An aspartate at the middle of the site: editing a nanobody against an Aeromonas adhesion domain protein

The most distinctive feature of this binding site is a single aspartate in a loop of the target, where one negative charge faces a cluster of binder side chains. The target is an adhesion domain protein from Aeromonas, and the sequence used here may be only one domain of it. The binder is a nanobody of 118 residues. Structures and outcomes alike are computed from models of the interface; none of them is a laboratory measurement.

The target's sequence: MKKNILALTALMVLSATAHAELKDSENTLHINGKVVLDGCAFEDGTIEGKVLNLELGEVSLASVKKAPTDIFATIGGDSSTALVCPPGIASVKMAFTPAADSYKGDVLLNIKESAEGGAAGVGFKVKAALGADLTGVDWIDFSNPEIKQVSVSENGKVDMIFGANYALSDELSNSKPGDVEANLPFVLSYM

The starting nanobody's sequence: QVQLVESGGGLVQPGGSLRLSCAASGFTFSKLYMNWYRQVPGQGLEWVTSISTDGYTNYADSVKGRFTVSRDNPKSTVSLQMNSLKPEDTGVYYCMARPTTGVGLPHWGQGTQVTVSS

A model of the two together, with the target as the first chain:
């Protein structure tokens, strides 16, 4: 119907031009993507979003120190915190990524401080070990946390251990008893 | 009531071998993260090796390839095979048990002396 058959009163040239040679259209489909190796997983199969619960018991407020030297409670050294790495993973790095308002130096602050029943002036100090133990390890400085790194063992597994104690985040005279809770995000990277 | 008792220390020449043993009692041994530490003269405590409840081992760089840790849960023992010993391995070796969850202080043995000298 694009033939201009006005040829009776107009030139059939318009209809004839529909028969002119048409140029081929050369086009390209660009295909790209990325193929990656899997990282390590916890022994339960979790790859991301794992929550490790380190429970500390009750202590009296009067016993909480500004500079504790001892670990009070630990988690790790068993399957609950172990990583399983596929072949081709040579090392694991662990980096802590606390929110800017979640700490004061080496004290992780209480997220319950403004909640009903929350403690004031009390937080936690934390230690971590990746493929090692905690004795003699420094408390994490949350303003500049040390990156932990270890080579993956022959069995493709890596242990993690965390330890914590209560610590004053304020003067004892400004502190109040109550619930203490904190979150410490961390990122695992593989090489 | 809980106890860790080390044994097997002694005097050995450089290049020699020793096997330390640590017997645990009063524990649920299969639930303990077991460690060896050493106190070197003039230095603080140094972590040497660990073995997880599942048998995973970790070593300080200074002992990798020379030392082997193992555990025998039915016998409630952990062992440390020390090969190619050096004078810098001289010290008091302590067995230590750490609970894998919750509140609890680690338990230490009384130590066993290892002396590497010609």

Numbers simply count along each chain as shown, so they differ from the usual antibody schemes. The aspartate is the target's D133. In the starting model the binder's R98, in CDR3, forms a salt bridge with it, while Y33, N35 and Y37 crowd around it. On one side, CDR2 runs along the target's G77, D78, K157 and D159. On the other, CDR3 pairs backbone to backbone with the target's T74 and G76, and V103 rests on the target's L56 and F72. Each design below is compared with the incumbent, the best design up to that point.

The first design combines N to Q at position 58 with G to K at position 102. N58, in CDR2, packs on the target's G131 and hydrogen-bonds to D159; G102, in CDR3, shares a backbone hydrogen bond with T74. The pair is likely a severe setback, and the incumbent stays. The model no longer settles on a reliable placement, so there are no new contacts to read. One plausible factor is size, since lysine brings a long, charged chain to a spot that had none, but the two replacements are not separated.

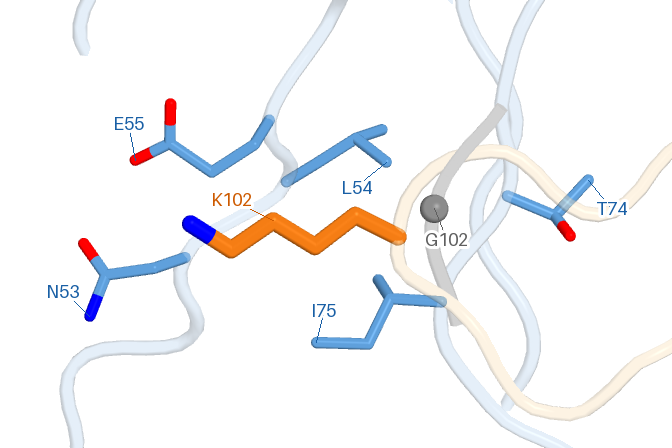
G102K in orange over the old residue in gray, laid onto the earlier design's pose, with the target's N53, L54, E55, T74 and I75 in blue. Dashes in these pictures mark polar contacts in a single prediction; some don't hold up in repeat predictions, and the text doesn't count them.

Next comes S to P at position 52, in CDR2, where the serine only grazes the target's G77 and D159. With this replacement applied, binding to the target is presumably reduced by a wide margin, and the incumbent stays. Again the model offers no dependable pose. Proline stiffens the backbone, which may disturb a loop whose next residue, T53, pairs with the target's G77 through its backbone.

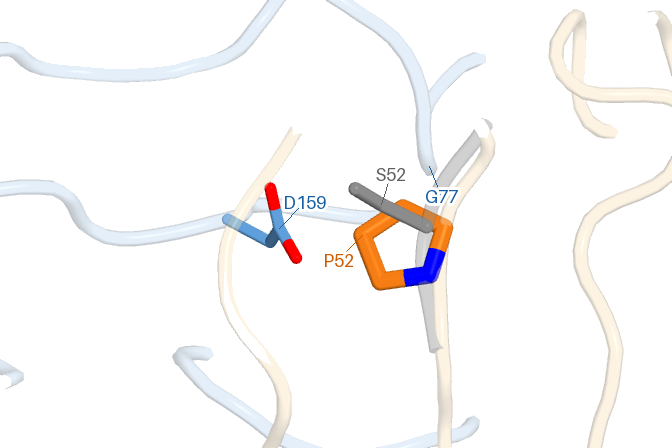
S52P laid onto the earlier design's pose, with the target's G77 and D159.

The third design takes Y to Q at position 56 and T to Q at position 100. Y56, in CDR2, hydrogen-bonds to the target's E43 and K157 and lies against A82, K157 and D159. T100, in CDR3, pairs with the backbone of G76 and packs on G76, G77 and D78. This binder is predicted to bind far more weakly than the incumbent, which is kept. No credible complex is modelled. Losing the tyrosine's broad aromatic ring is a likely cost, though the change at 100 could be just as responsible.

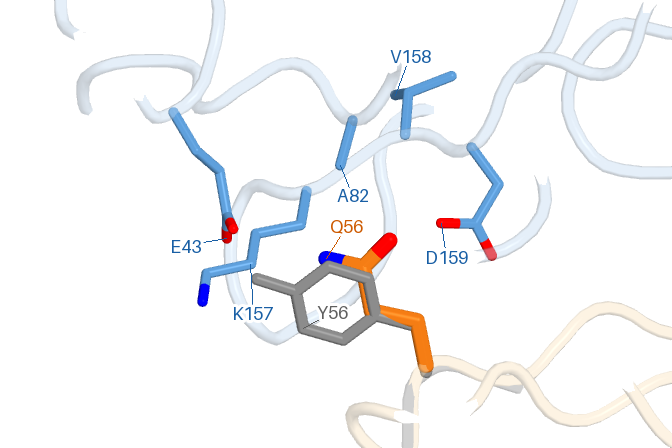
Y56Q laid onto the earlier design's pose, with the target's E43, A82, K157, V158 and D159.

The next replacement is T to Q at position 101, in CDR3, where the threonine lightly brushes the target's T74 and D78. For this variant the predicted binding affinity improves by a large margin, and it becomes the incumbent. Q101 reaches a little further, grazing T74, I75, D78 and S80, and nearby R98 now also packs on the target's L134. A longer polar side chain plausibly suits this mixed surface, but such modest contacts don't fully account for so large a gain.

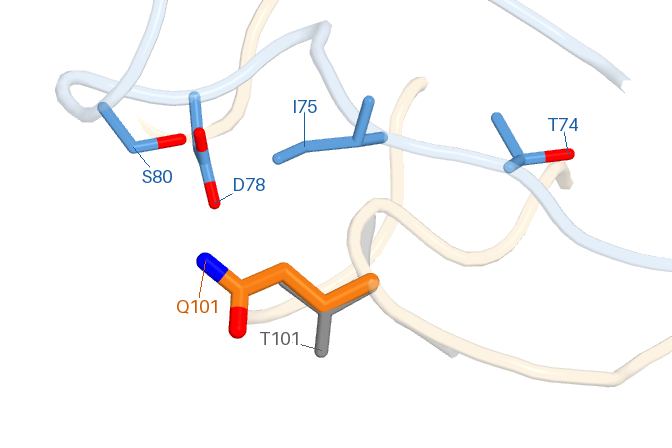
T101Q, with the target's T74, I75, D78 and S80.

With Q101 in place, position 52 is revisited with S to T. The serine still makes only slight contact with the target's G77 and D159. This replacement is likely a wash, and the incumbent stays. T52 does pack on G77, and Q101 picks up I75, but R98 loses its packing on L134. The small gains and the loss may simply offset each other.

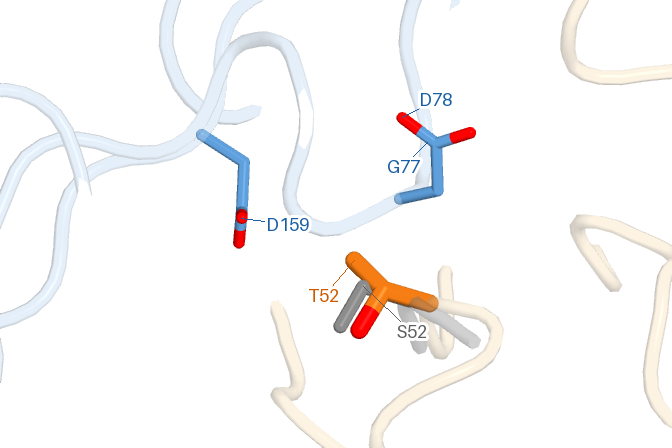
S52T, with the target's G77, D78 and D159.

Then G to V at position 104, in CDR3. This glycine shares a backbone hydrogen bond with the target's F72. With valine there, binding to the target is presumably much reduced, and the design is set aside. The interface is no longer modelled with any confidence. Valine is bulkier than glycine and allows the backbone less freedom, which probably sits badly where the chain runs so close to the target.

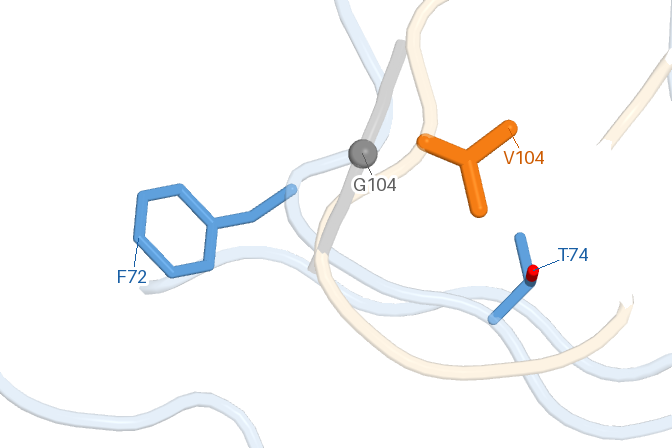
G104V, with the target's F72 and T74.

The following design pairs S to R at position 52 with T to V at position 100. S52 is the light toucher of G77 and D159; T100 now hydrogen-bonds to the target's D78 as well as pairing with G76 and packing on G76, G77 and D78. The design is predicted to bind far more weakly than the incumbent, which remains. The pose is lost, so the cause can't be read directly. Arginine's bulk in a spot held by a small serine is one candidate, and valine's inability to hydrogen-bond through its side chain is another.

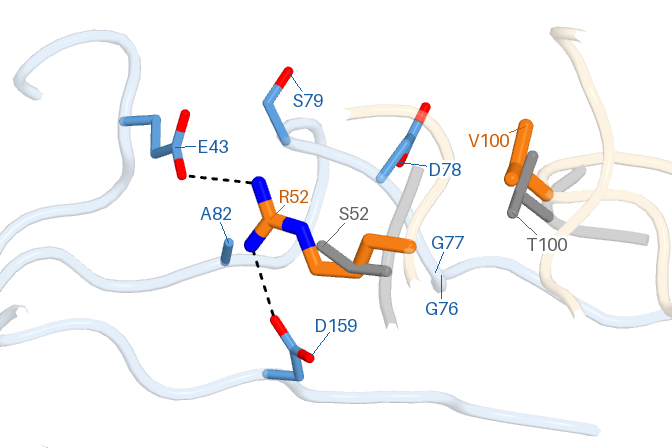
T100V and S52R, with the target's E43, G76, G77, D78, S79, A82 and D159.

Two serines in CDR2 change together next: S to D at position 50 and S to D at position 52. S50 grazes the target's A132 and D133, and S52 grazes G77 and D159. For this double variant the predicted affinity declines sharply, and the incumbent holds. No steady arrangement survives in the model. The likely reason is charge: both new aspartates would sit near aspartates of the target, and like charges repel.

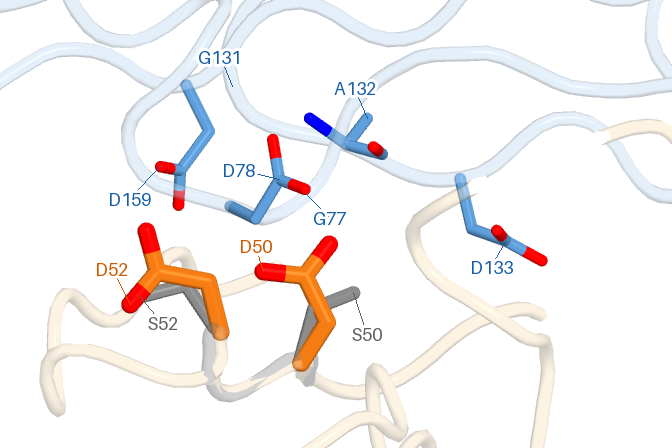
S50D and S52D laid onto the earlier design's pose, with the target's G77, D78, G131, A132, D133 and D159.

T to P at position 57 follows, at the far end of CDR2, where the threonine has no lasting contact with the target. This replacement is likely an improvement, and it is carried forward. P57 only skims the target's N155, too little to explain the gain. A stiffer loop is possible, but the contacts can't confirm it.

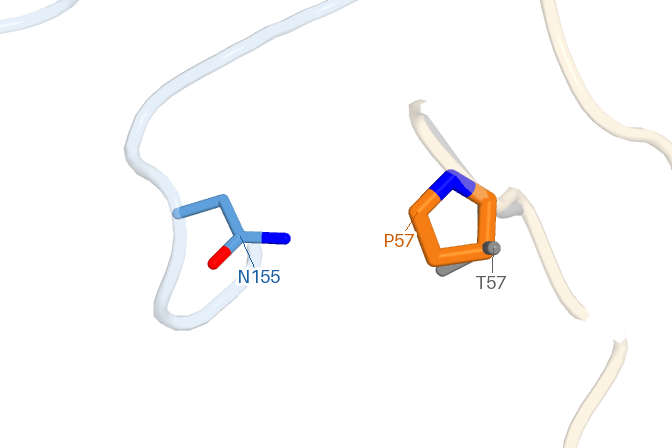
T57P, with the target's N155.

The next design joins D to E at position 54 with N to Y at position 58, both in CDR2. D54 sits uncomfortably near the target's E43, a like charge, while N58 packs on G131 and hydrogen-bonds to D159. With both applied, binding to the target is presumably enhanced, and the design becomes the incumbent. Y58 packs on G131, V158 and D159 and hydrogen-bonds to both the side chain and the backbone of D159. E54 packs on S79 but is still close to E43. Y37 gives up a hydrogen bond to T135, and Y56 its packing on N155. The large aromatic ring with a polar end probably helps, though the two replacements were not tried apart.

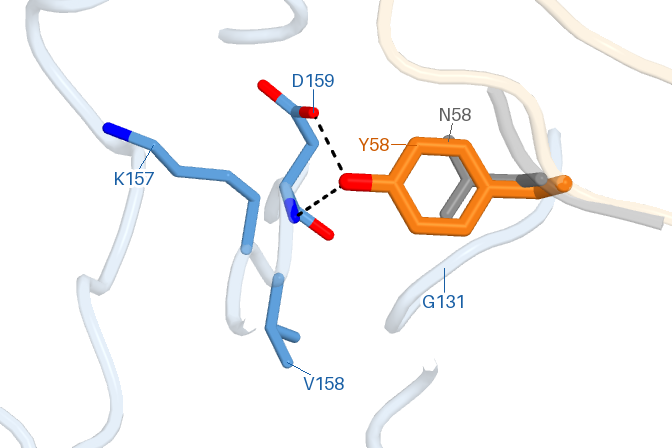
N58Y, with the target's G131, K157, V158 and D159.

Back in CDR3, T to V at position 100 is combined with L to I at position 105. T100 has its backbone pairing with G76, its packing on G76, G77 and D78, and its hydrogen bond to D78; L105 skims D70 and I71. This binder is predicted to bind more weakly than the incumbent, which stays. V100 keeps the pairing and the packing but loses the bond to D78, as a nonpolar side chain must. R98 also loses L134, Q101 its hydrogen bond to S80, and V103 its packing on L56. New hydrogen bonds from Y33 and T53 to the target's backbone evidently don't make up for this, and I105 still just touches I71.

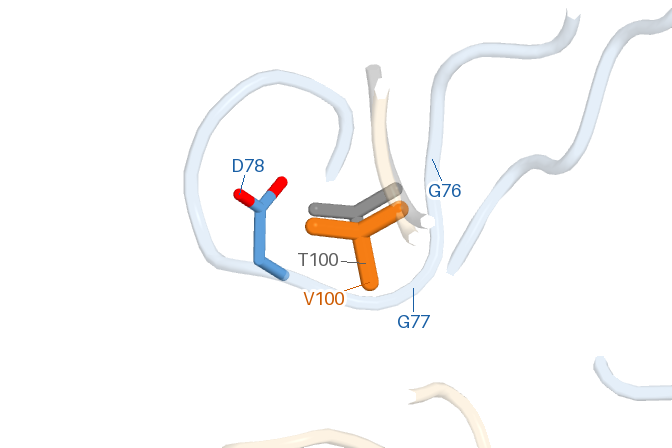
T100V, with the target's G76, G77 and D78.

L to K at position 105 is then tried alone, with the leucine again only skimming the target's D70 and I71. For this variant the predicted affinity holds steady, and the incumbent is kept. K105 has no lasting contact, while Y56 gains a hydrogen bond to K157. Since the leucine was contributing little, its loss presumably costs little.

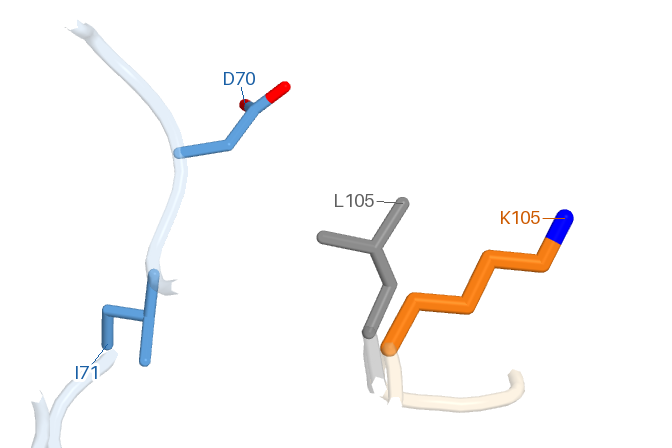
L105K, with the target's D70 and I71.

The next design brings S to G at position 52 and Y to R at position 58. S52 grazes G77 and D159; Y58 has its packing on G131, V158 and D159 and its hydrogen bonds to D159. Together they are likely a severe setback, and the incumbent stays. R58 retains just one hydrogen bond, to the backbone of K157, and G52 merely touches G77. Y37 also loses its bond to the backbone of T135. The missing aromatic packing is the likeliest cost, and arginine shares its positive charge with nearby K157.

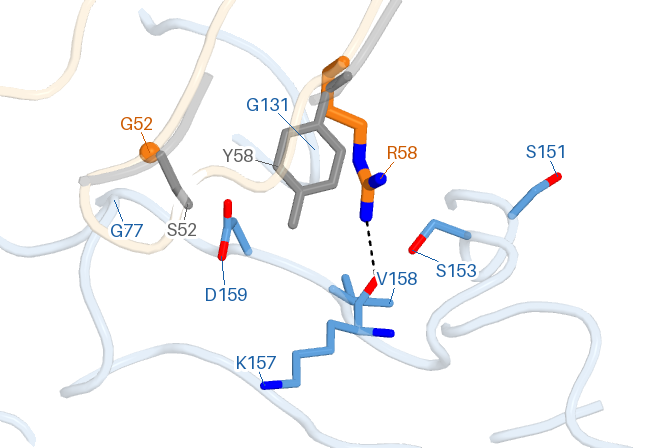
Y58R and S52G, with the target's G77, G131, S151, S153, K157, V158 and D159.

S to A at position 50 removes a hydroxyl that lies lightly against the target's A132 and D133. With it applied, binding to the target is presumably maintained, and the incumbent is unchanged. A50 makes no lasting contact, which fits a serine that was adding little.

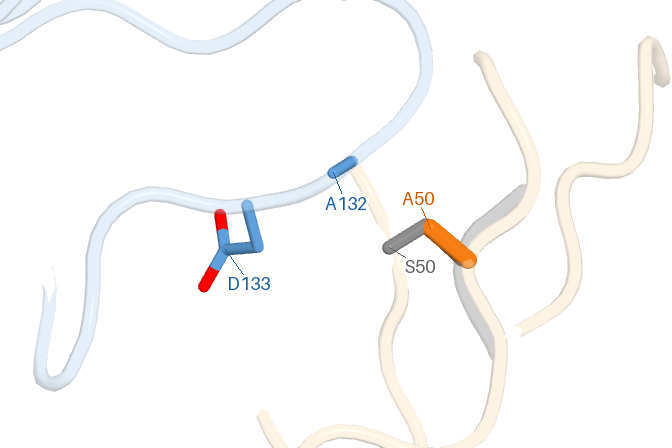
S50A, with the target's A132 and D133.

N to R at position 35, in CDR1, comes next; the asparagine packs on the target's D133. This binder is predicted to bind far more weakly than the incumbent, which stays. No reliable pose emerges. An opposite charge near D133 might sound attractive, but arginine is much larger than asparagine, and there is probably no room for it among the residues already gathered there.

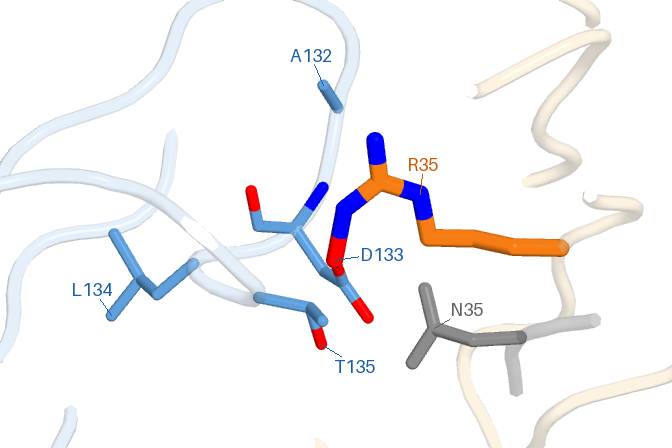
N35R, with the target's A132, D133, L134 and T135.

The remaining design pairs T to S at position 100 with L to F at position 105. T100 bonds to G76 and D78 and packs on G76, G77 and D78, while L105 barely reaches D70 and I71. For this variant the predicted affinity holds steady, so the incumbent is not replaced. S100 keeps both hydrogen bonds but packs only on D78. F105 packs on D70 and F72, and Q101 gains I75. The lost and added packing may roughly cancel.

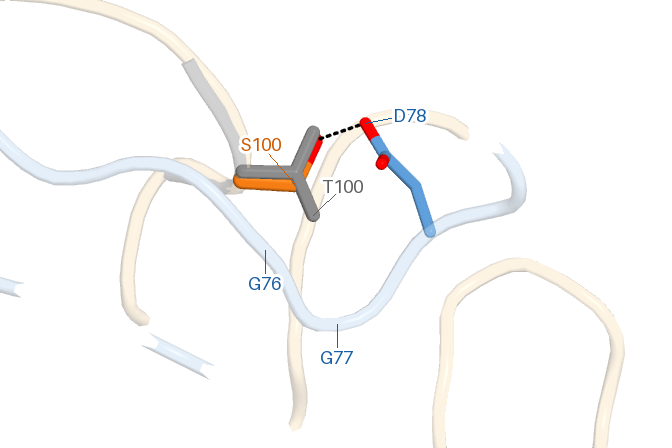
T100S, with the target's G76, G77 and D78.

The best design overall is therefore the one carrying T101Q, T57P, D54E and N58Y, which is predicted to bind far better than the starting nanobody.

The final nanobody's sequence: QVQLVESGGGLVQPGGSLRLSCAASGFTFSKLYMNWYRQVPGQGLEWVTSISTEGYPYYADSVKGRFTVSRDNPKSTVSLQMNSLKPEDTGVYYCMARPTQGVGLPHWGQGTQVTVSS

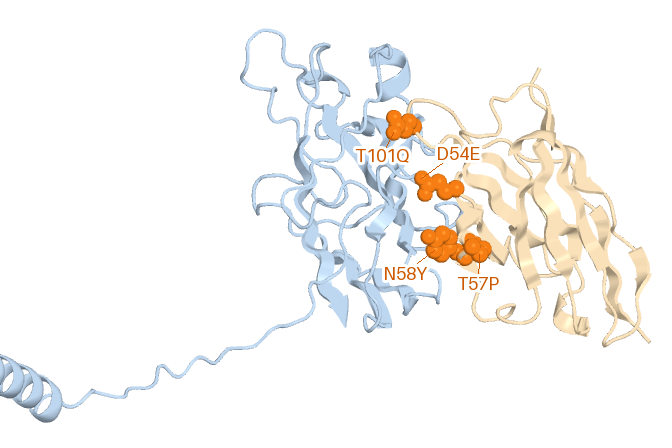
The whole final complex, with the target in pale blue, the binder in pale orange and the side chains that differ from the start as orange spheres.

What does this target want from a binder? The predictions favor keeping the group around the target's D133: R98 for its opposite charge, Y33 and Y37 for packing and hydrogen bonds, and a compact N35, since arginine there fares badly. At position 58 they favor tyrosine, an aromatic with a polar end, over asparagine, glutamine or arginine, although each comparison came with a second replacement. Y56 is best left aromatic, with the same caution.

In CDR3, position 101 favors a longer polar side chain, the clearest single gain. Position 100 seems to want a small residue with a hydroxyl: serine is tolerated alongside L105F, while both designs with valine do worse, each with another change present. Glycine should stay at 104, and probably at 102. Position 105 is forgiving and offers little.

In CDR2, proline is favored at 57 but not at 52, where threonine is tolerated and larger or charged residues appear only in failed pairs. Position 50 accepts alanine. Above all, the predictions advise against adding negative charge near the target's D133 and D159, and E54, still close to the target's E43, remains a weak spot.